Mutating a minibinder against a gamma-glutamylcyclotransferase AIG2-like domain

A proline, set beside a tyrosine where a loop turned into a helix, was the landmark of a site built mostly from loops. It belonged to the target, a gamma-glutamylcyclotransferase AIG2-like domain-containing protein from an unclassified Reichenbachiella, which was paired with an 84-residue minibinder. Every verdict on binding here came from a computed assessment of a predicted structure, and nothing was measured.

Target sequence: MNTTQRLFVYGTLLQSHDNPYARLLRANARYLADGIFQGKLYQVDVYPGVLSSADPSHQVHGQVYEFDKANADQVLIQLDAYEGIGPDFSWPHEYVRESASIHCGEKTYTCWVYLYNRRVAEHQWIASGRFI

Starting binder: SESSRRLSLLYFVWKQLKNAVSKTGTVSREDGELIITPKDDSEESMPVEEFFDEKVEEIKEYFPEDGELIDEFKDELLEFYQSQ

The predicted pose of the binder on its target:
Amino acid sequence: MNTTQRLFVYGTLLQSHDNPYARLLRANARYLADGIFQGKLYQVDVYPGVLSSADPSHQVHGQVYEFDKANADQVLIQLDAYEGIGPDFSWPHEYVRESASIHCGEKTYTCWVYLYNRRVAEHQWIASGRFI
Amino acid sequence: SESSRRLSLLYFVWKQLKNAVSKTGTVSREDGELIITPKDDSEESMPVEEFFDEKVEEIKEYFPEDGELIDEFKDELLEFYQSQ
């Protein structure tokens, strides 16, 4: 693919978190903007997950990173593994990576997003749409 | 802040241990003890606590000053599995 790739993050890959995969992301992609994904943020474990929503009032706040085209696929494979995605992980995978529109002020970017791929309960909903 | 750093480490430890289980095999209870049985037939079953002890050593390499805290978070996850 010759397209510039971007990733929207909303949880443990945010700039405020320090772990090897957050470090990997920041070493290989540049922060582009804060963004909003139309979806619902859930406390799926001690860490979060999101589901898409048809309701435009549902907002998940996060950050958009933009990859150098040359290394994007290589880095994304490693981030996939961090999110429990890959041939070695038991099915169904905890997350799936899908493309979505992310609103960054007046601009909209097409970004990868890690969507939660298991059941959630509504009492787990984080109504603020912001993970700490 | 220290609170934020502590939570960030908790999230990472739990996620990594859950990923390790997902990659390795199936957790079951045998005579009151939690056992992980690998998908790979050439590998032996072992207690989940022993499995977690092995896996946190890699995590500690990334956080060399947080070994006690990582062990505490590992123990919390083990208690969660035991409550299942």

The binder's first helix lay across the site, reaching from the target's His17, past Pro20 and Tyr82, to Ser90. All mutations were in the binder. Each variant was made from and compared with the working design, the best one so far.

1. Lysine was put in place of Glu43, a loop residue with no lasting contact with the target. On a quick pass, the mutation was predicted to be binding-neutral, and it was set aside. The lysine found no steady partner either, so the reversed charge probably lay too far away to matter.

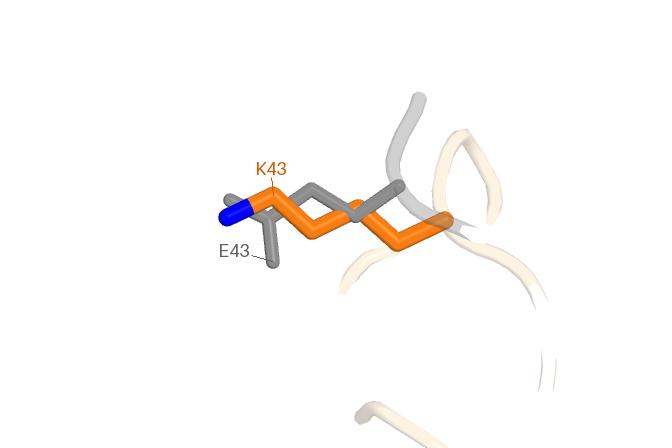
Lysine (orange) in place of Glu43 (gray), with no target residue near enough to draw; target residues are blue wherever close-ups include them. The close-ups each come from a single predicted structure, whose polar contacts are dashed; the text counts only contacts that most of the models share.

2. Leucine went in place of Lys15, glutamate of Ser22, leucine of Lys39 and phenylalanine of Tyr62. Lys15 had lain against the target's Tyr47 and Tyr82 and formed a salt bridge with Glu83. The other three had touched the target's Ser90, Asp88 and Pro20, respectively. The predicted effect was far weaker binding, and the variant was dropped. It could not be placed reliably on the target. Removing two lysines and adding an acid may have suited this acidic surface poorly, though no mutation was isolated.

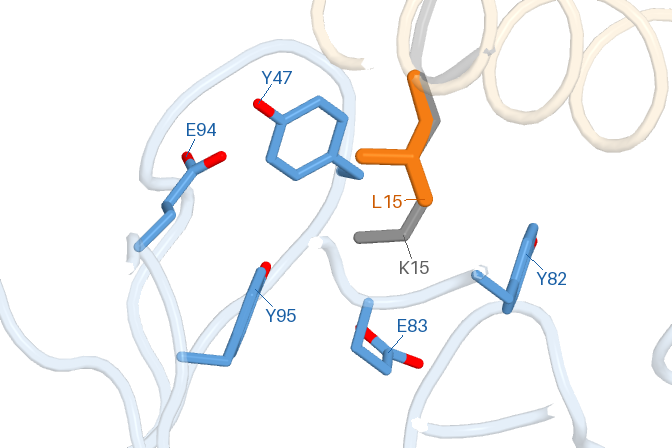
Leucine in place of Lys15, with the target's Tyr47, Tyr82 and Glu83.

3. The next variant had glutamine in place of Ser4, arginine of Tyr11, phenylalanine of Tyr62 and tyrosine of Phe63. Ser4 had no regular partner, Tyr11 had rested on the target's Thr12, His17, Val46 and Phe131, and both remaining rings had met its Pro20. In the model this looked like a better binder, and it became the working design. Arg11 hydrogen-bonded to the target's Tyr82 and Tyr95 and paired with Glu83, whose salt bridge to the binder's Lys15 disappeared. Gln4 reached the target's Ser16 and His17, while the new rings stayed on Pro20. Arginine's polar contacts plausibly helped, but the credit belonged to the set.

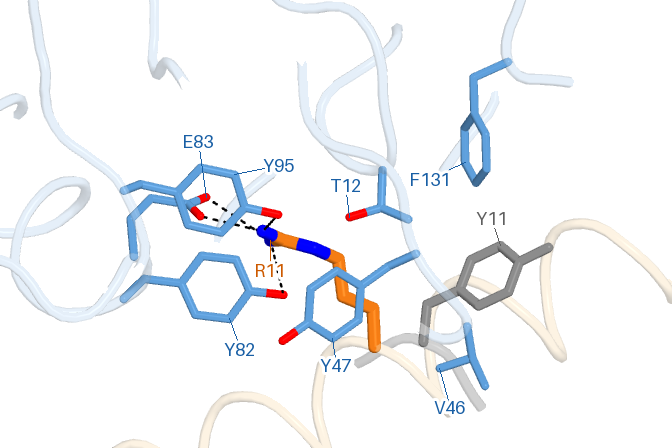
Arginine in place of Tyr11, with the target's Thr12, Tyr47, Tyr82, Glu83 and Tyr95.

4. Serine returned in place of Gln4, which had bonded to the target's Ser16 and His17. Tyrosine replaced Phe12, which had sat against the target's Pro20, Tyr21 and Tyr82. A first look at the prediction showed essentially unchanged binding, and neither was kept. Ser4 retained only a backbone hydrogen bond to the target's His17, and Tyr12 kept the old ring's partners. The glutamine's extra contacts therefore seemed dispensable.

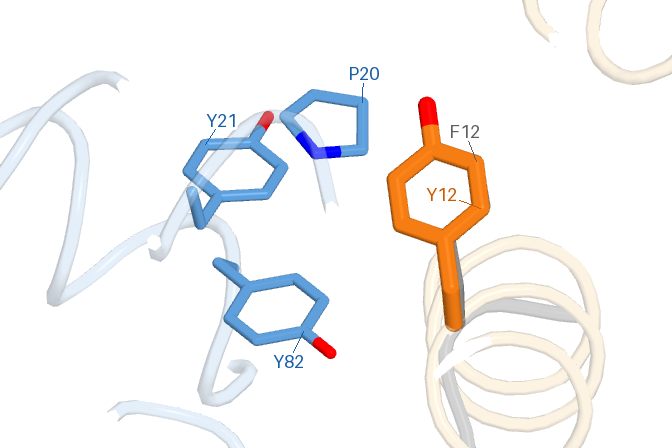
Tyrosine in place of Phe12, with the target's Pro20, Tyr21 and Tyr82.

5. Aspartate was put in place of Ser8, a first-helix residue that by now only grazed the target's Thr12, His17, Asp18 and Asn19. The predicted effect was stronger binding, and the mutation was carried forward. Asp8 nestled against the target's His17 and Asp18, hydrogen-bonding to the histidine and to the backbone of Asp18. The binder's Gln4 let go, while Arg11 gained contact with the target's Phe131 and Val46, including a bond to the valine's backbone. A short hydrogen-bond acceptor probably seated this end of the helix better.

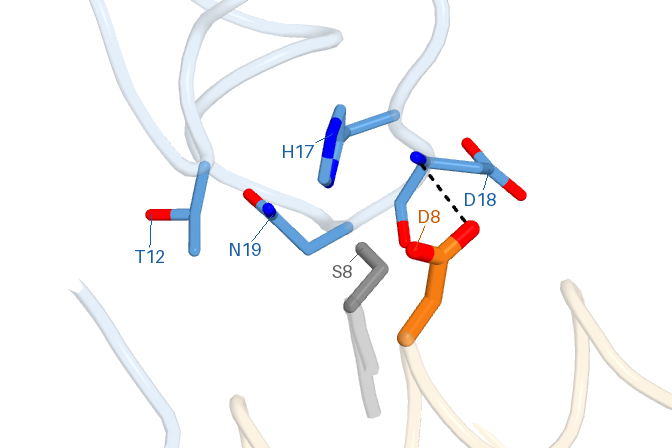
Aspartate in place of Ser8, with the target's Thr12, His17, Asp18 and Asn19.

6. Serine went in place of both Asp8 and Arg11, methionine in place of Leu10, and leucine of Tyr63. Asp8 had held the target's His17 loop, Leu10 had brushed its Val46, and Tyr63 had covered its Pro20. Arg11 had lain along the target's Thr12, Val46 and Phe131, bonding to the backbones of Val46 and Ile132. The variant looked like a far worse binder in the model and was discarded. Ser8 still bonded to the loop and Met10 met the target's Val46, but Ser11 reached only Tyr47 and Leu63 scarcely met Pro20. Shrinking the side chains at 11 and 63 may have left gaps.

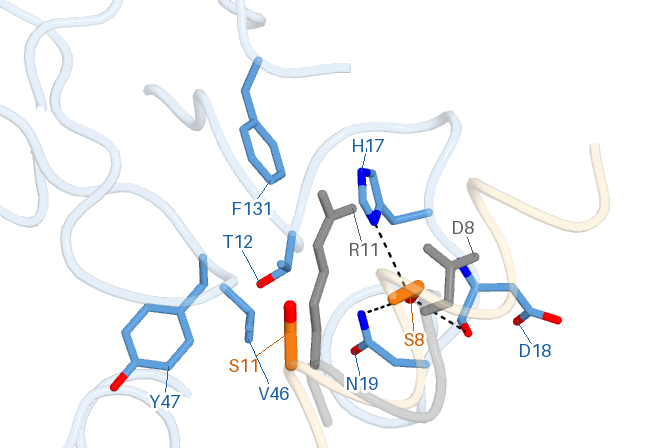
Serine in place of Arg11 and Asp8, with the target's Thr12, His17, Asp18, Val46 and Phe131.

7. Serine was tried in place of Lys23, which had leaned on the target's Asp88 and Phe89, and isoleucine in place of Phe62, which had touched its Pro20. The pair seemed binding-neutral in the prediction and was not adopted. Both new residues kept the same partners, suggesting that neither the charge at 23 nor the ring at 62 was essential.

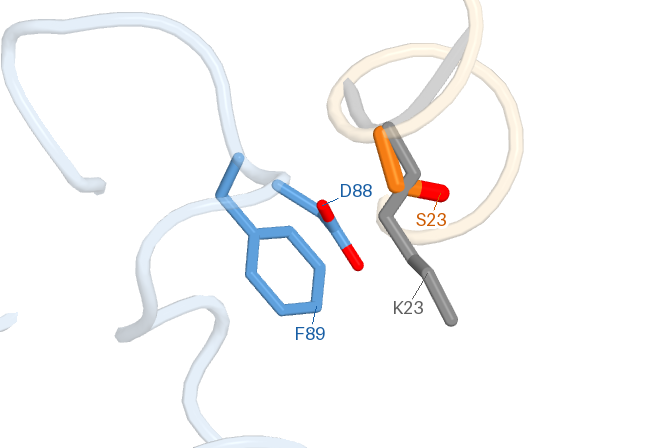
Serine in place of Lys23, with the target's Asp88 and Phe89.

8. Lysine went in place of Phe12, which had fitted against the target's Asn19, Pro20, Tyr21 and Tyr82. Glutamate replaced Ser22, which had hydrogen-bonded to the target's Ser90. Binding was expected to become far weaker, so the working design stood. No dependable arrangement of the complex emerged. A charge on that largely nonpolar patch could have been costly, but glutamate at 22 had also appeared in variant 2 and might have shared the blame.

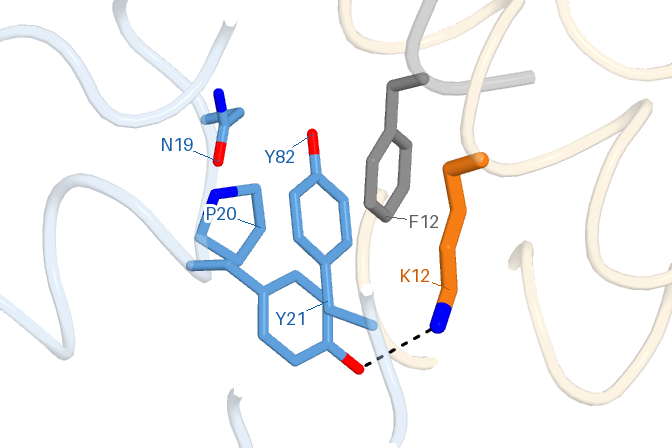
Lysine in place of Phe12, with the target's Asn19, Pro20, Tyr21 and Tyr82.

9. Methionine was put in place of Arg11, leucine of Phe12, arginine of Gln16 and proline of Ser22. Gln16 had only skimmed the target's Tyr21 and Tyr82, whereas the others had engaged its Val46, Pro20 and Ser90 regions, respectively. This was modelled as a far worse binder and was dropped. Its position on the target was uncertain, so contacts offered no explanation. In general, proline lacks a backbone amide hydrogen and can disrupt a helix.

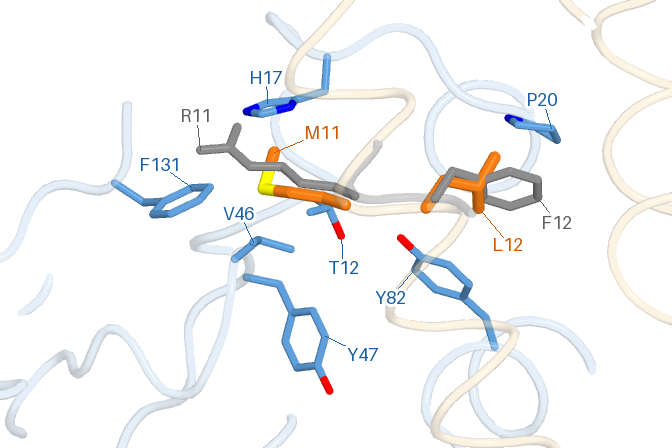
Methionine in place of Arg11 and leucine in place of Phe12, with the target's Pro20, Val46, Tyr82 and Phe131.

10. Alanine went in place of Trp14, which had rested on the target's Val46, and leucine in place of Phe62, which had rested on its Pro20. On a quick pass, the pair was predicted to help binding, and both entered the working design. Ala14 met the target's Tyr47, while Leu62 only just reached Pro20. The binder's Lys18 gained a hydrogen bond to the target's Tyr47, and Tyr81, in the binder's third helix, gained one to Asp45. Removing the bulky indole may have let that loop approach, although the alanine was never tested alone.

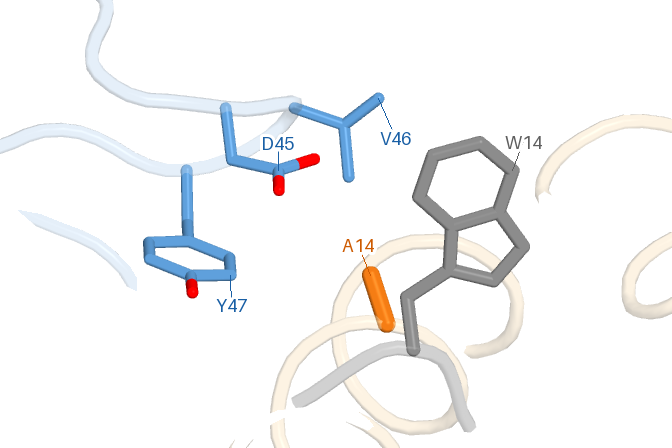
Alanine in place of Trp14, with the target's Asp45, Val46 and Tyr47.

11. Tyrosine was tried alone in place of Phe12, still lodged against the target's Asn19, Pro20, Tyr21 and Tyr82. The computed effect was neither stronger nor weaker binding, and phenylalanine stayed. The tyrosine kept those neighbors and its hydroxyl added no bond, so the shared ring apparently did the work.

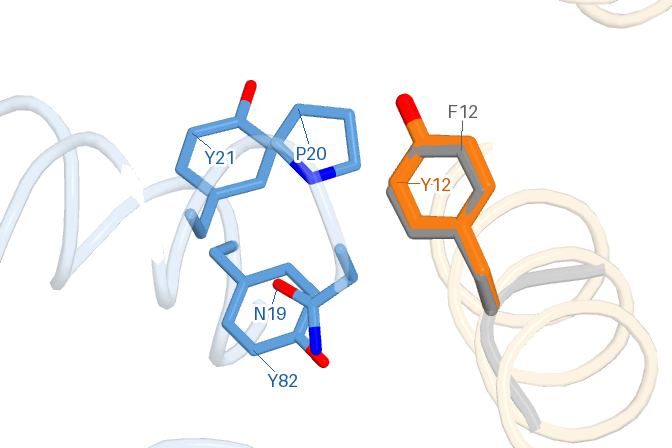
Tyrosine in place of Phe12, with the target's Asn19, Pro20, Tyr21 and Tyr82.

12. Aspartate was put in place of Ser22, which had bonded to the target's Ser90 through both backbone and side chain. The modelled binder looked neither better nor worse and was set aside. Asp22 preserved the backbone bonds and formed a salt bridge with the target's Arg118, but also came close to its Glu94. The binder's Lys15 switched its salt bridge from Glu83 to that same Glu94. Attraction and repulsion may have cancelled.

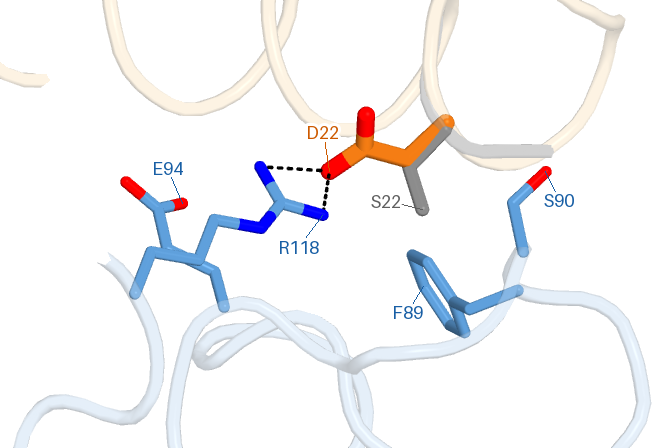
Aspartate in place of Ser22, with the target's Ser90, Glu94 and Arg118.

13. Asparagine went in place of Gln16, at the fringe of the target's Tyr21 and Tyr82, and histidine in place of Tyr63, a loop residue lying on its Pro20. The prediction indicated that these hurt binding, and they were dropped. Neither kept a steady contact. The binder's Phe12 also lost the target's Asn19, and Lys18 lost its bond to Tyr47. Prolines stack well on large aromatic rings, so the smaller, more polar histidine was a plausible cause.

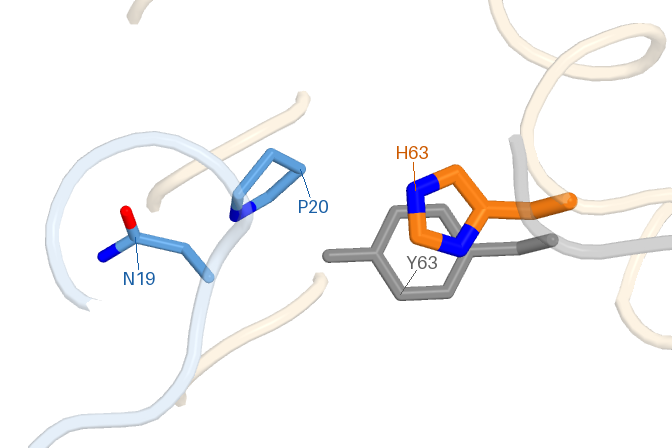
Histidine in place of Tyr63, with the target's Asn19 and Pro20.

14. Aspartate was put in place of Gln4, glutamine of Leu10, and isoleucine of both Arg11 and Lys18. Gln4 had hardly touched the target, Leu10 had met its Val46, and Arg11 had bonded to its backbone. Lys18 had formed salt bridges with the target's Asp45 and Glu94 and a hydrogen bond with Tyr47. The predicted effect was far weaker binding, and the variant was discarded. Asp4 had no steady partner, Gln10 stayed on the target's Val46, and the isoleucines made only nonpolar contacts. Losing the polar bonds of two basic residues was the likeliest explanation.

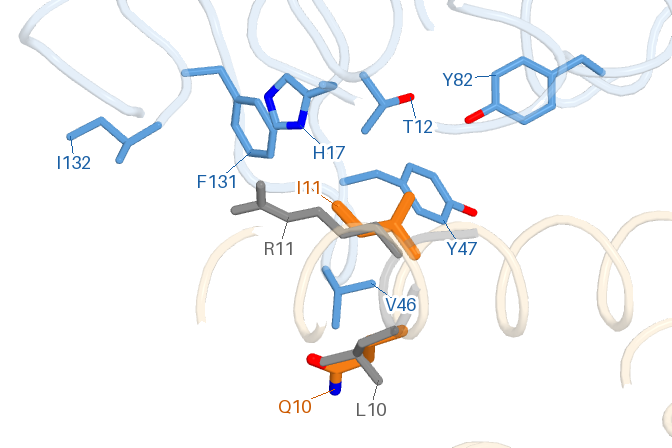
Isoleucine in place of Arg11 and glutamine in place of Leu10, with the target's Thr12, Val46, Tyr47 and Phe131.

15. Leucine went in place of the binder's Asn19, which had hydrogen-bonded to the backbones of the target's Ala81 and Tyr82 and touched Phe89. The computed result looked like an equally good binder, and asparagine was retained. Leu19 lay against the target's Tyr82 and Phe89, so nonpolar contact perhaps made up for the lost bonds.

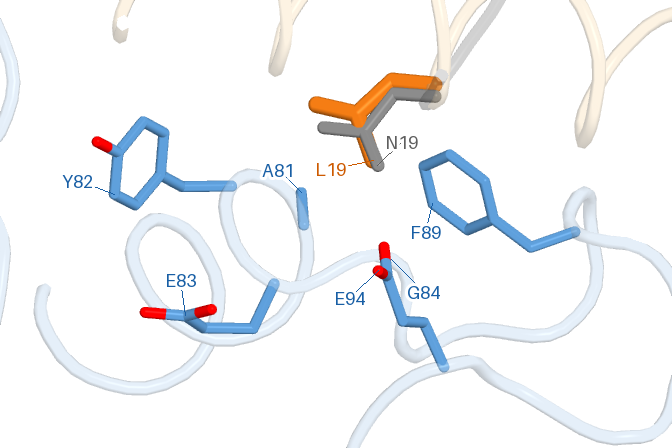
Leucine in place of the binder's Asn19, with the target's Ala81, Tyr82 and Phe89.

16. Alanine was put in place of Asp8, which had bonded to the backbone of the target's Asp18, and isoleucine in place of Arg11, which had bonded to those of Val46 and Ile132. At first sight of the prediction, the pair seemed to hurt binding, and it was dropped. Ala8 was left skimming the loop, while Ile11 touched the target's Thr12, Val46, Tyr47 and Phe131. Neither side chain could hydrogen-bond, and their packing apparently did not compensate.

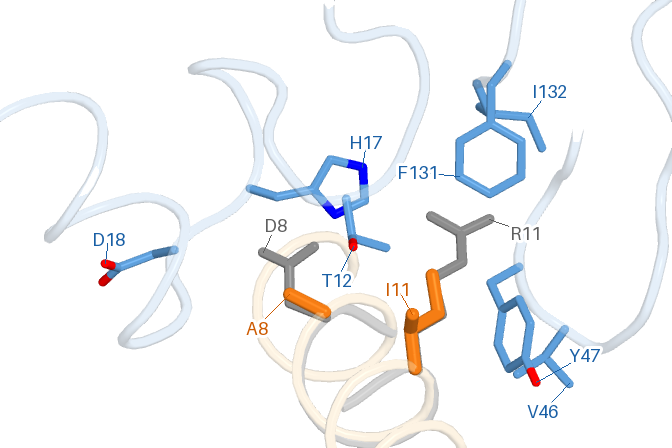
Isoleucine in place of Arg11 and alanine in place of Asp8, with the target's His17, Asp18, Val46 and Phe131.

17. Serine went in place of Asp8 and phenylalanine in place of Arg11, the same two residues that had bonded to the target's backbone. Binding was predicted to be neither stronger nor weaker, and the working design stood. Ser8 hydrogen-bonded to the target's His17, and Phe11 spread across Thr12, His17, Val46, Phe131 and Ile132. The binder's Leu77 also reached Val46, though Lys18 lost its bond to Tyr47. A broad ring could apparently stand in for arginine, at least alongside this serine.

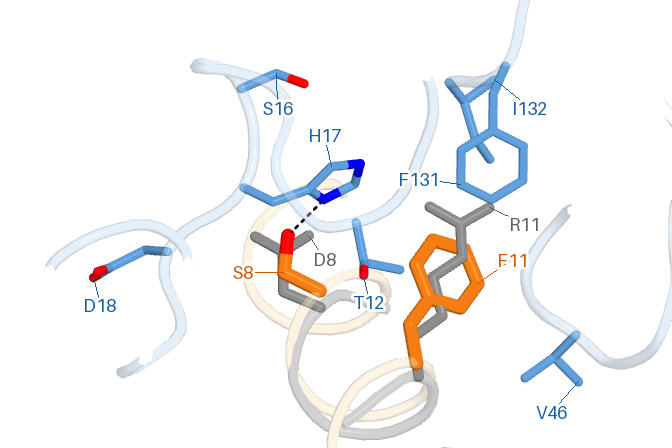
Phenylalanine in place of Arg11 and serine in place of Asp8, with the target's Thr12, His17, Val46, Phe131 and Ile132.

18. The variant carried serine in place of Asp8, lysine of Arg11, tyrosine of Phe12 and isoleucine of Ala14. The old residues had engaged the target's Asp18, Val46, Pro20 and Tyr47, respectively. It looked like a far worse binder in the model and was discarded. Ser8 and Tyr12 kept those partners, but Lys11 bonded to the target's Ile132 backbone and no longer to that of Val46. Ile14 shifted onto Val46, and the binder's Tyr81 lost the target's Asp45. Renewed bulk at 14 may have held that loop away, though lysine might also have been a poor substitute.

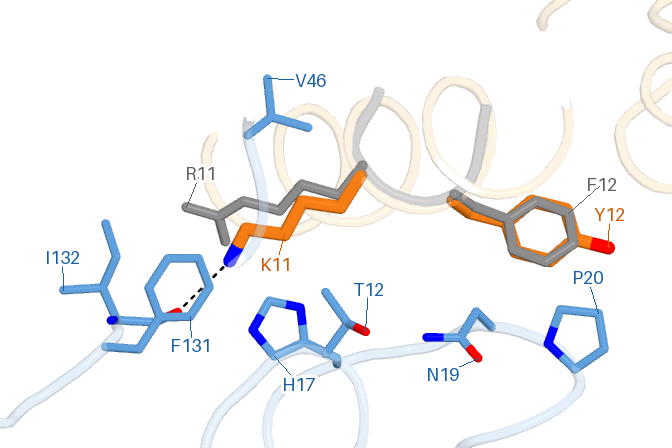
Lysine in place of Arg11 and tyrosine in place of Phe12, with the target's Pro20, Val46, Phe131 and Ile132.

19. Arginine was put in place of Lys15, which had lain against the target's Tyr47 and Tyr82 and paired with Glu83. A quick pass predicted a binding-neutral mutation, and lysine stayed. Arg15 kept both tyrosine contacts and traded the salt bridge for a hydrogen bond to the backbone of Tyr82, apparently an even exchange.

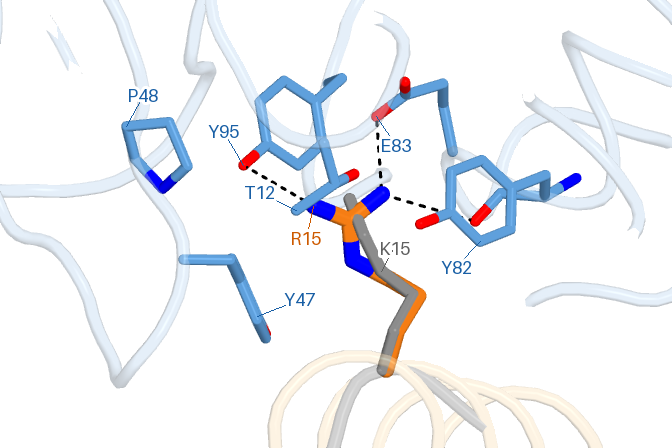
Arginine in place of Lys15, with the target's Tyr47, Tyr82 and Glu83.

The best design was variant 10, which differed from the start by Gln4, Asp8, Arg11, Ala14, Leu62 and Tyr63. It was predicted to bind far better than the starting binder, and its interface was modelled with confidence.

Final binder: SESQRRLDLLRFVAKQLKNAVSKTGTVSREDGELIITPKDDSEESMPVEEFFDEKVEEIKELYPEDGELIDEFKDELLEFYQSQ

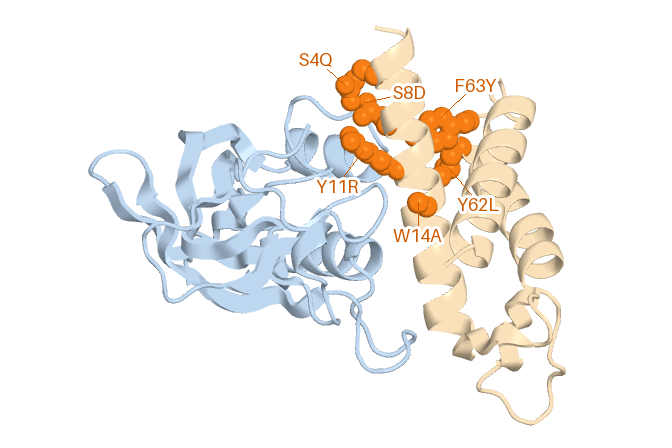
The final complex, with the target pale blue, the binder pale orange and the side chains that differ from the start as orange spheres.

Against this target, the predictions favored an interface carried by the binder's first helix. Position 8 was best served by aspartate, bonded to the target's His17–Asp18 loop. Position 11 suited arginine, or a broad ring such as phenylalanine, against the target's Thr12, Val46 and Phe131. Aromatic rings at binder positions 12 and 63 covered the target's Pro20, and a small residue at 14 appeared to leave room for its Asp45–Tyr47 loop. Long basic side chains at binder positions 15 and 18 complemented the target's Tyr47 and the acids Asp45, Glu83 and Glu94. Serine or aspartate at 22 maintained backbone bonds to the target's Ser90. Binder positions 4, 19, 23, 43 and 62 tolerated the alternatives seen in the neutral variants.

The predictions disfavored variants with serine, isoleucine, methionine or lysine at 11, nonaromatic residues at 12, leucine or histidine at 63, isoleucine at 14, aliphatic residues at 15 or 18, and glutamate or proline at 22. Each of these came with other mutations, so the evidence weighed against the combinations more firmly than against any single residue.